A phenylalanine on a helix, set among leucines and lysines, is the most distinctive residue of this site on replication factor A protein 3 from the yeast family Metschnikowiaceae. The binder is a nanobody.

Target sequence: MDGASVRVLASTIKDFGGRVVRVVGSVENIDFGSNTATINADGPIQVILNGGEDLEVGKIFEIIGKVSASDYKIHFYSSTRFSDNTNLELHNKLAAFVPKVPELFY

Starting nanobody: QVQLVESGGGMVQPGGSLRLSCAASGFTIEDSLMSWVRRAPGKGPEWVSVIWGSEASGLYADSVKGRFTISRDNAKNTLYLQMNSLKPEDTALYYCAKLASDRNGGRADWGQGTQVTVSS

In silico complex, binder last:
């Protein structure tokens, strides 16, 4: 399930409804009542959890999942914990460039 | 005028190493988001690595992480890709790219590419 290479941010995710995407960001919140998490990738993105995730508030993760075409929440597939020293600015710059050269990143 | 000229490609056996160079002119690489991109036979382009910022921080595609190292020499205005532990699937035409900001109309500038062939 790791075939997705499309990197997204909060500002670009609406272009990827129905697609499997990759988000790198910090986990801001986990709401156990609604089974959702918020990841910050140059803005908030909502992730719908499926009950096996080991996300941690305040830590940096790469999340792979499918973007809902209706509300642009990500349905969680997998995650990888990244180092606390991860350069989020560079990840954000790369992700912001993705829509400008779709033949390279899609 | 932006120009990017790649060199250092060649034929190498699996497990071998190569260092690619990209001589840049018409802009300052230190101020730019610089990238290596490859195109394997019969495939579309694949992003390999990017470098940015005063600390020259790099990111890598999963397929090359741990084997490839992007770097630059700002005094020579030259971008490098050190490729170690090469595999046949690394066979491709390798391009140096300047990934443009919004000021540059969002476009990437490309070199002509340098061929890397890894075969047993």
């Amino acid at each position: 399930m790791d075939g997705a290479s499309v990197r997204v941010l909060a500002s670009t995710i609406k272009d990827f409804g129905g697609r499997v995407v990759r988000v790198v960001g910090s986990v801001e919140n986990i709401d156990f009542g609604s089974n959702t998490a918020t990841i910050n990738a140059d803005g908030p993105i909502q992730v719908i959890l499926n009950g096996g995730e080991d996300l941690e508030v305040g830590k940096i993760f790469e999340i792979i999942g499918k973007v809902s075409a209706s509300d642009y929440k990500i349905h969680f597939y997998s995650s990888t914990r990244f180092s606390d020293n991860t350069n989020l600015e560079l990840h954000n710059k790369l992700a912001a460039f993705v829509p400008k050269v779709p033949e390279l990143f899609y | 005028q932006v120009q990017l000229v790649e060199s250092g490609g060649g034929m190498v056996q699996p497990g071998g190493s190569l260092r690619l160079s990209c001589a840049a002119s018409g802009f300052t690489i230190e101020d730019s988001l610089m990238s290596w991109v490859r195109r394997a036979p019969g495939k579309g382009p694949e992003w390999v690595s990017v470098i940015w910022g005063s600390e020259a921080s790099g990111l890598y595609a999963d397929s090359v992480k741990g084997r490839f190292t992007i770097s630059r020499d700002n005094a020579k205005n030259t971008l490098y890709l050190q490729m170690n532990s090469l595999k046949p699937e690394d066979t491709a035409l390798y391009y140096c790219a300047k990934l443009a900001s919004d000021r540059n109309g969002g476009r990437a500038d490309w070199g002509q590419g340098t061929q890397v062939t890894v075969s047993s």

All structures and binding changes here come from computation, not measurement. Residues are numbered sequentially along each chain rather than by an antibody scheme.

At the start, the nanobody's framework covers target Leu94, Glu103, Leu104 and Phe105 and forms a salt bridge with Arg22. CDR2 lies along the target from Asn87 to Leu94, and CDR3 meets that phenylalanine, Phe97. Each round makes replacements in the template, meaning the best design so far.

## Round 1: L99M

Binder Leu99, in CDR3, rests against target Phe97. Would L99M be expected to mature affinity?

Result: No, it sharply erodes predicted affinity, and the template keeps leucine. No reliable binding pose emerges. Methionine is more flexible than leucine and may need support that this template does not provide.

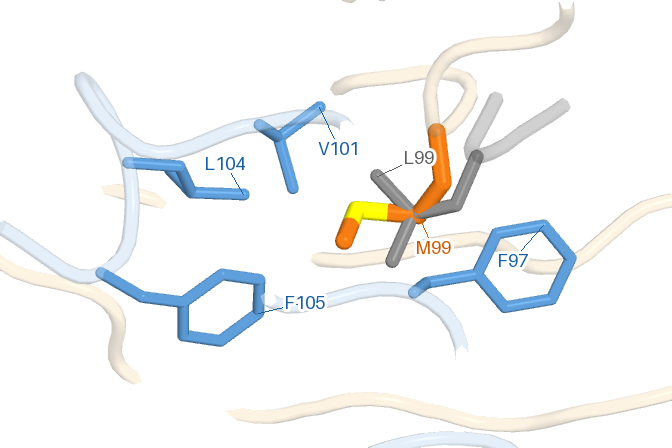
L99M beside target Phe97, Val101, Leu104 and Phe105, with the old side chain gray, the new one orange and the target's residues blue. In every panel, a dashed line is a polar contact in that particular model; the discussion ignores those that don't recur across predictions.

## Round 2: L33F/L99M

Binder Leu33, in CDR1, only grazes target Leu90 and Lys93, while binder Leu99 leans on Phe97. How does predicted affinity change with L33F/L99M?

Result: It falls steeply, and both replacements are dropped. The nanobody's placement is uncertain. On this template, adding an aromatic ring in CDR1 does not rescue the methionine.

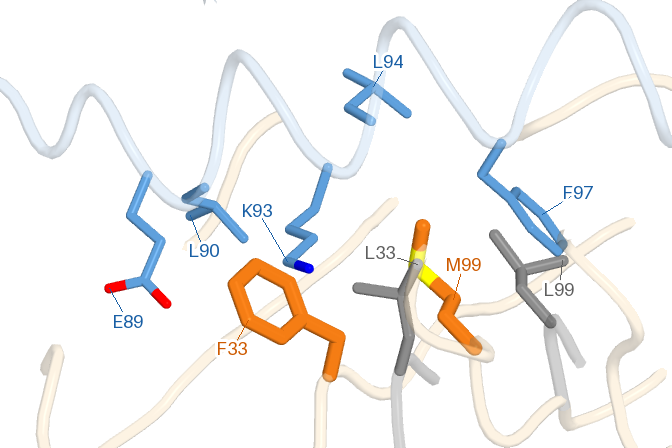
L33F/L99M with target Leu90, Lys93, Leu94 and Phe97.

## Round 3: L33Y/L59I

Binder Leu59, in CDR2, nestles against target Leu90, His91 and Leu94, and binder Leu33 skims Leu90 and Lys93. Is L33Y/L59I predicted to bind worse than the template?

Result: Yes, far worse, with no dependable pose. Isoleucine branches closer to the backbone and may fit the helix poorly, although the tyrosine could equally be responsible.

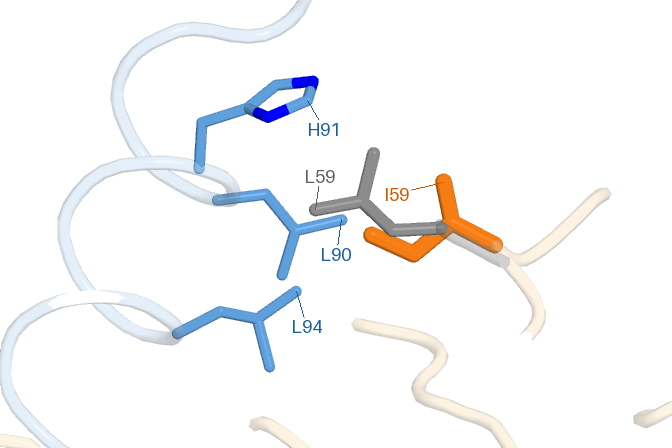
L59I with target Leu90, His91 and Leu94.

## Round 4: L99R/A100R

In CDR3, Leu99 presses on target Phe97 and Ala100 just reaches it. Which is expected to bind more strongly, L99R/A100R or the template?

Result: The template, by a wide margin. The variant cannot be placed with confidence. Two positive charges plausibly sit badly on a greasy patch next to target Lys100, though their effects are not separated.

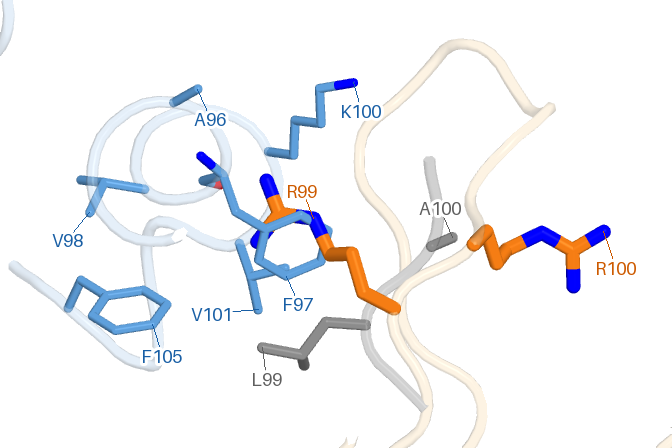
L99R/A100R laid onto the template's pose, near target Phe97, Lys100, Val101 and Phe105.

## Round 5: G58L/G106Q

Gly58 of CDR2 brushes target Leu90, and Gly106 of CDR3 brushes target Phe97 and Lys100. Would G58L/G106Q count as affinity-maturing in the model?

Result: No, modelled affinity erodes badly and the pose is unresolved. Replacing a glycine can strain a loop or crowd its neighbours, which might happen at either position.

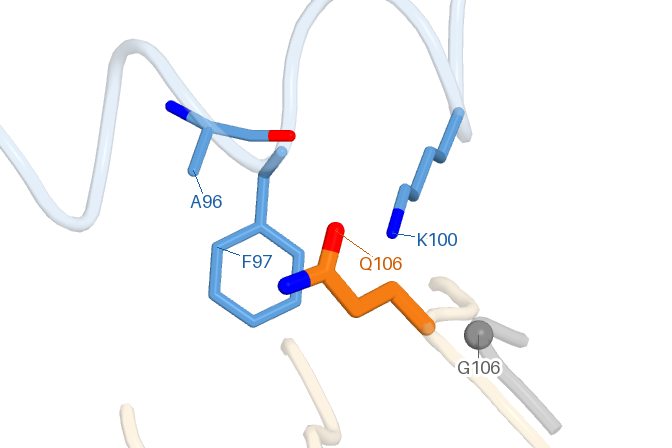
G106Q with target Ala96, Phe97 and Lys100.

## Round 6: D102Q

Binder Asp102, in CDR3, has only faint contact with target Lys100. What does D102Q do to predicted affinity?

Result: Predicted affinity drops a long way, and no trustworthy pose remains. So slight a contact hardly explains the loss. The negative charge may attract the lysine from a distance, or the aspartate may help shape the loop.

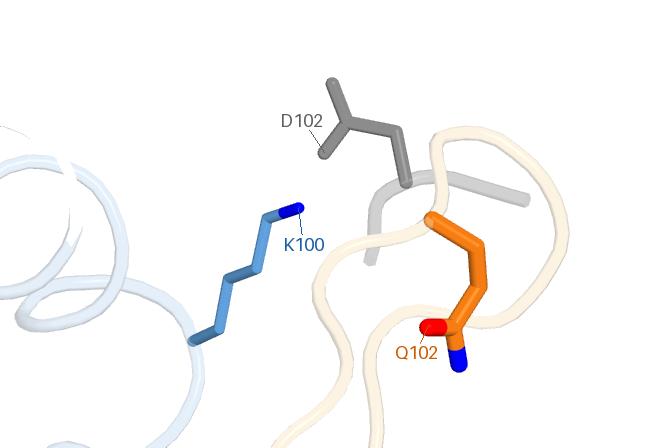
D102Q with target Lys100.

## Round 7: E30S/L99V

Glu30 of CDR1 has no lasting contact with the target, whereas binder Leu99 sits on Phe97. Is E30S/L99V a worse predicted binder than the template?

Result: Yes, it is worse, and its pose is uncertain. Valine may be too short to reach the target's ring as leucine does, but the pair cannot settle that.

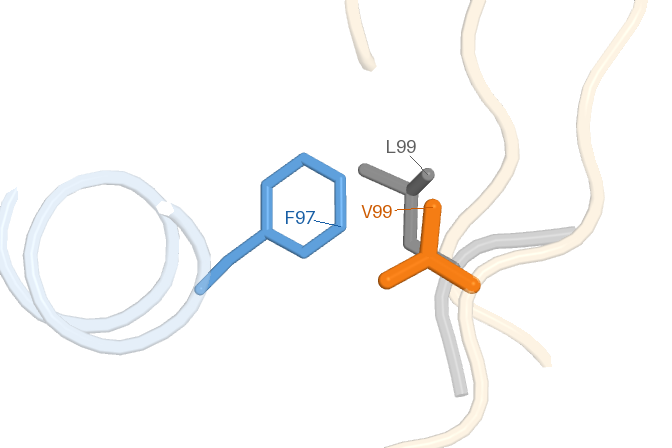
L99V with target Phe97.

## Round 8: L33R/A100L

Binder Leu33 lightly meets target Leu90 and Lys93, and binder Ala100 lies at the edge of Phe97. How does L33R/A100L rank against the template?

Result: The template is predicted to bind far more strongly, and the variant finds no convincing pose. Arginine might be repelled by target Lys93, leucine might be too large for its place in CDR3, or both.

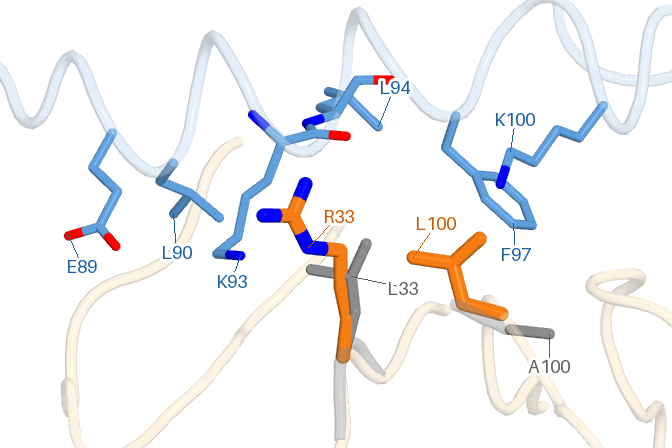
L33R/A100L laid onto the template's pose, near target Leu90, Lys93, Phe97 and Lys100.

## Round 9: L99V

Binder Leu99 supplies CDR3's main contact with target Phe97. Would L99V alone be expected to mature affinity?

Result: No, predicted affinity erodes severely, leaving no reliable pose. Valine is therefore harmful here without the serine of round 7. Hydrophobic character seems insufficient at this position, where reach and shape probably matter too.

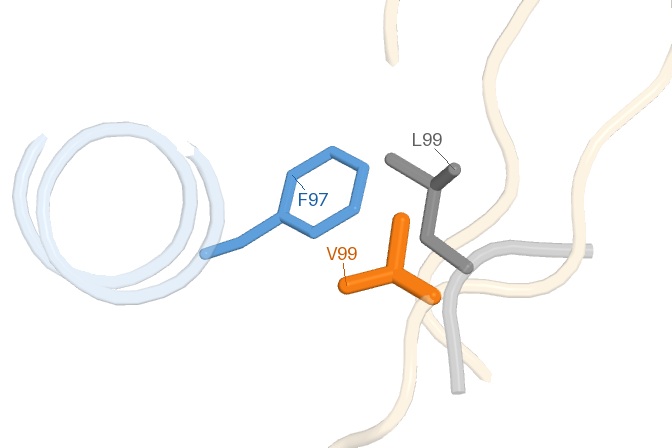
L99V next to target Phe97.

## Round 10: L99V/R107Y

Binder Leu99 lies against target Phe97, which Arg107 of CDR3 only grazes. How does computed affinity respond to L99V/R107Y?

Result: It falls heavily, and the complex is poorly defined. Valine alone already causes a large loss, so all that can be said of the tyrosine is that it fails to compensate.

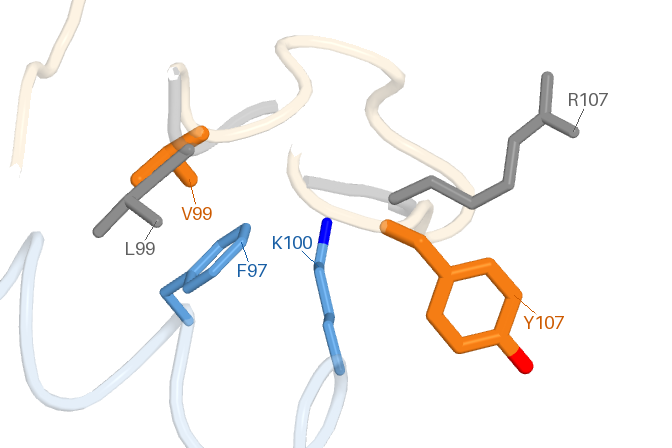
L99V/R107Y laid onto the template's pose, near target Phe97 and Lys100.

## Round 11: G106Q/A108H

In CDR3, Gly106 skims target Phe97 and Lys100, and Ala108 skims Phe97. Is G106Q/A108H modelled as binding worse than the template?

Result: Yes, much worse, with no clear placement. Both variants carrying this glutamine fare badly, perhaps because a polar amide suits the target's ring poorly, but neither tests it alone.

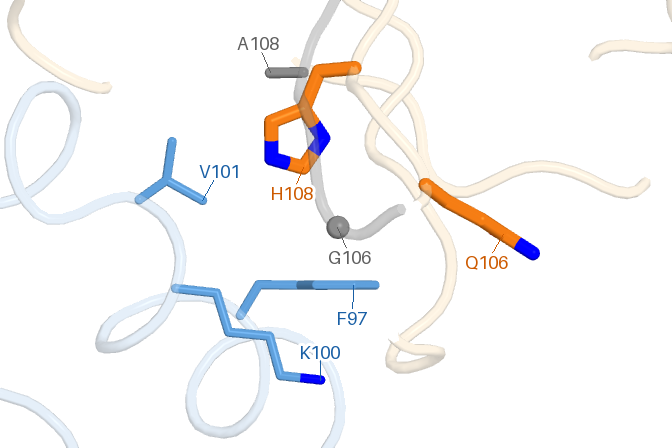
G106Q/A108H with target Phe97, Lys100 and Val101.

## Round 12: G106F

Lacking a side chain, binder Gly106 offers little to target Phe97 and Lys100. Which is predicted to bind more strongly, G106F or the template?

Result: Neither; they look equivalent, so the template stays. The new ring settles against target Phe97, as do binder Leu33 and Ser101. The position evidently has room for bulk, but the added packing may be offset by a cost to the loop's shape.

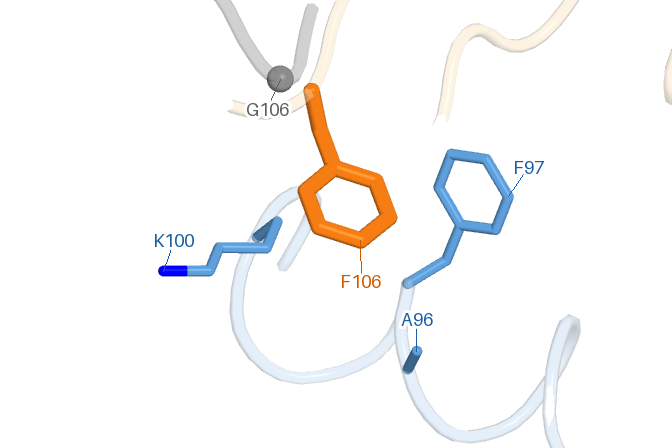
G106F with target Ala96, Phe97 and Lys100.

## Round 13: L59H

Binder Leu59 fits against target Leu90, His91 and Leu94. Would L59H be an affinity-maturing replacement in the model?

Result: No, it greatly erodes modelled affinity, and no credible pose is found. A flat, polar imidazole is probably a poor substitute for leucine beside two target leucines.

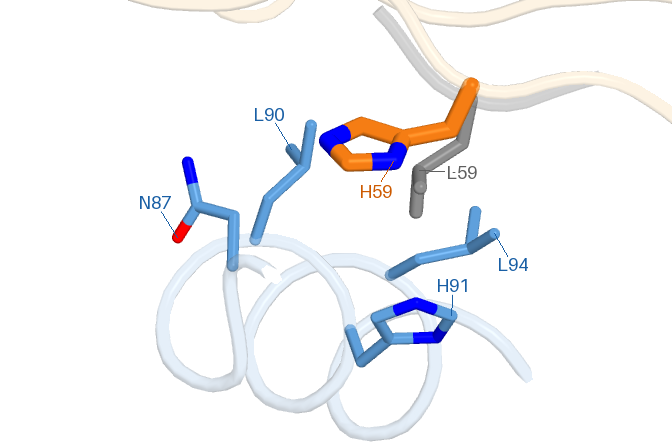
L59H laid onto the template's pose, near target Asn87, Leu90, His91 and Leu94.

## Round 14: L33I/G106A

Binder Leu33 makes glancing contact with target Leu90 and Lys93, as binder Gly106 does with Phe97 and Lys100. What happens to predicted affinity with L33I/G106A?

Result: It falls sharply, and the pose is in doubt. The contacts do not explain why such modest replacements cost so much. Simple crowding at binder position 106 seems unlikely, since phenylalanine is tolerated there.

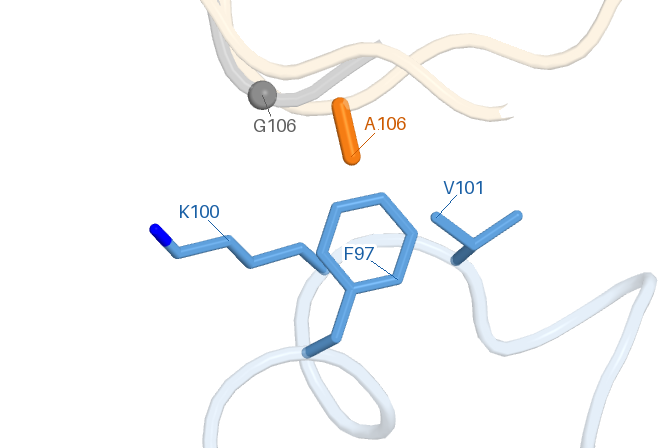
G106A with target Phe97, Lys100 and Val101.

## Round 15: W52R

Binder Trp52, in CDR2, lies across target Leu90 and Lys93. Is W52R expected to bind worse than the template?

Result: Yes, far worse, with no secure pose. The likely reason is that a broad ring covering the target's leucine and the lysine's hydrocarbon stem gives way to a positive charge beside that lysine.

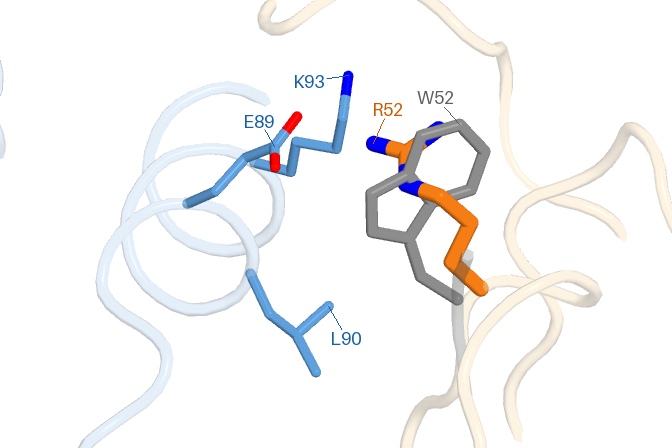
W52R laid onto the template's pose, near target Glu89, Leu90 and Lys93.

## Round 16: A100V

Binder Ala100, in CDR3, only just reaches target Phe97. How does A100V rank against the template?

Result: The variant appears far stronger in the prediction and becomes the template. Valine itself still only grazes Phe97, and the new contacts arise elsewhere. Binder Leu33 now rests on target Lys93, binder Ser101 meets Phe97, and binder Trp47 forms a backbone-to-backbone hydrogen bond with target Leu104. Valine's branching restricts the backbone, so it may steady CDR3 and help the whole binding face seat.

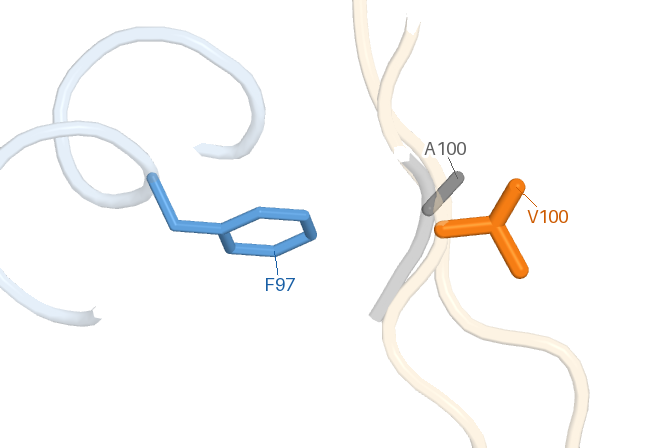
A100V with target Phe97.

## Round 17: L33W

In the template carrying Val100, binder Leu33 rests on target Lys93. Would L33W be expected to mature affinity?

Result: No, it erodes predicted affinity and is not kept. Tryptophan touches more of the target, spanning Leu90, Lys93 and Leu94. However, target Leu104 loses both its packing with binder Pro45 and its backbone hydrogen bond with binder Trp47, and binder Ser57 loses its hydrogen bond to target Asn87. The large ring may lever the nanobody away from these anchors.

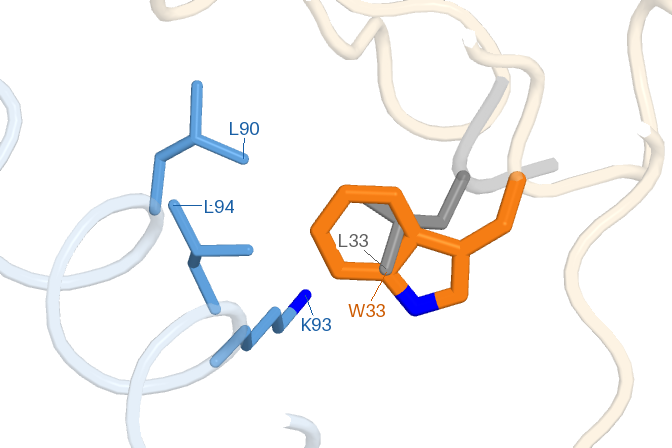
L33W with target Leu90, Lys93 and Leu94.

## Round 18: L33F/L99M

With Val100 in place, binder Leu33 contacts target Lys93 and binder Leu99 contacts Phe97. How does predicted affinity change with L33F/L99M?

Result: Predicted affinity rises, and both replacements are kept. Binder Phe33 covers target Lys93, Leu94 and Phe97, while binder Met99 extends from Phe97 to Leu104 and Phe105. Together they seem to fill out the hydrophobic core, though neither can take the credit alone. The same pair fares far worse than its template in round 2, so its benefit depends on Val100, perhaps because a steadier CDR3 positions both side chains.

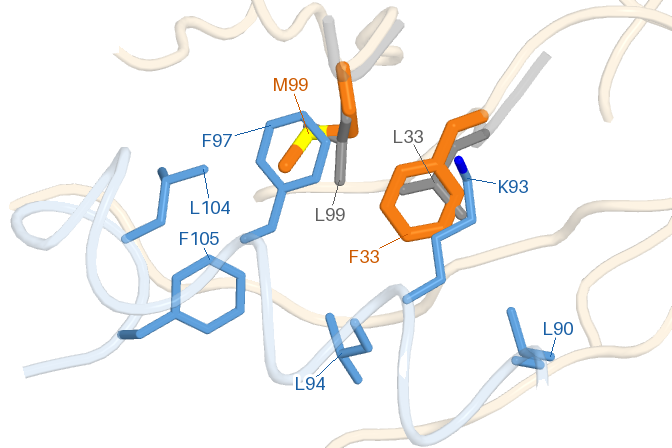
L33F/L99M with target Lys93, Leu94, Phe97, Leu104 and Phe105.

## The resulting design

The best design overall is L33F/L99M/A100V. It is predicted to bind far better than the start, and its interface is modelled with confidence.

Final nanobody: QVQLVESGGGMVQPGGSLRLSCAASGFTIEDSFMSWVRRAPGKGPEWVSVIWGSEASGLYADSVKGRFTISRDNAKNTLYLQMNSLKPEDTALYYCAKMVSDRNGGRADWGQGTQVTVSS

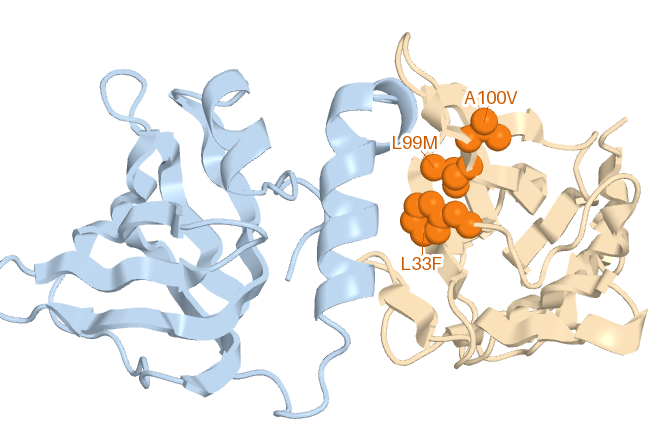
The whole final complex, with the target pale blue, the binder pale orange and the side chains that differ from the start as orange spheres.

## What does this target want from a binder?

The predictions favor a close hydrophobic fit over target Leu90, Leu94, Phe97, Leu104 and Phe105. In the binder, that means a broad aromatic at 52, leucine at 59 and Val50 against the target's helix, with framework Val37, Pro45, Trp47 and Trp110 gathered around target Leu104 and Phe105. Polar links complete the modelled interface: binder Ser57 to Asn87, binder Ser101 to Lys100, binder Asp62 to Arg22, and the backbone of binder Trp47 to that of Leu104.

Near target Phe97, the predictions favor a small, branched valine at binder position 100 and, once it is present, phenylalanine at 33 paired with a long, nonpolar methionine at 99.

They disfavor arginine at binder position 52, histidine at 59, shortening 99 to valine, exchanging Asp102 for glutamine and enlarging 33 to tryptophan. Extra local contact is no guarantee of better predicted binding, especially when it costs hydrogen bonds elsewhere.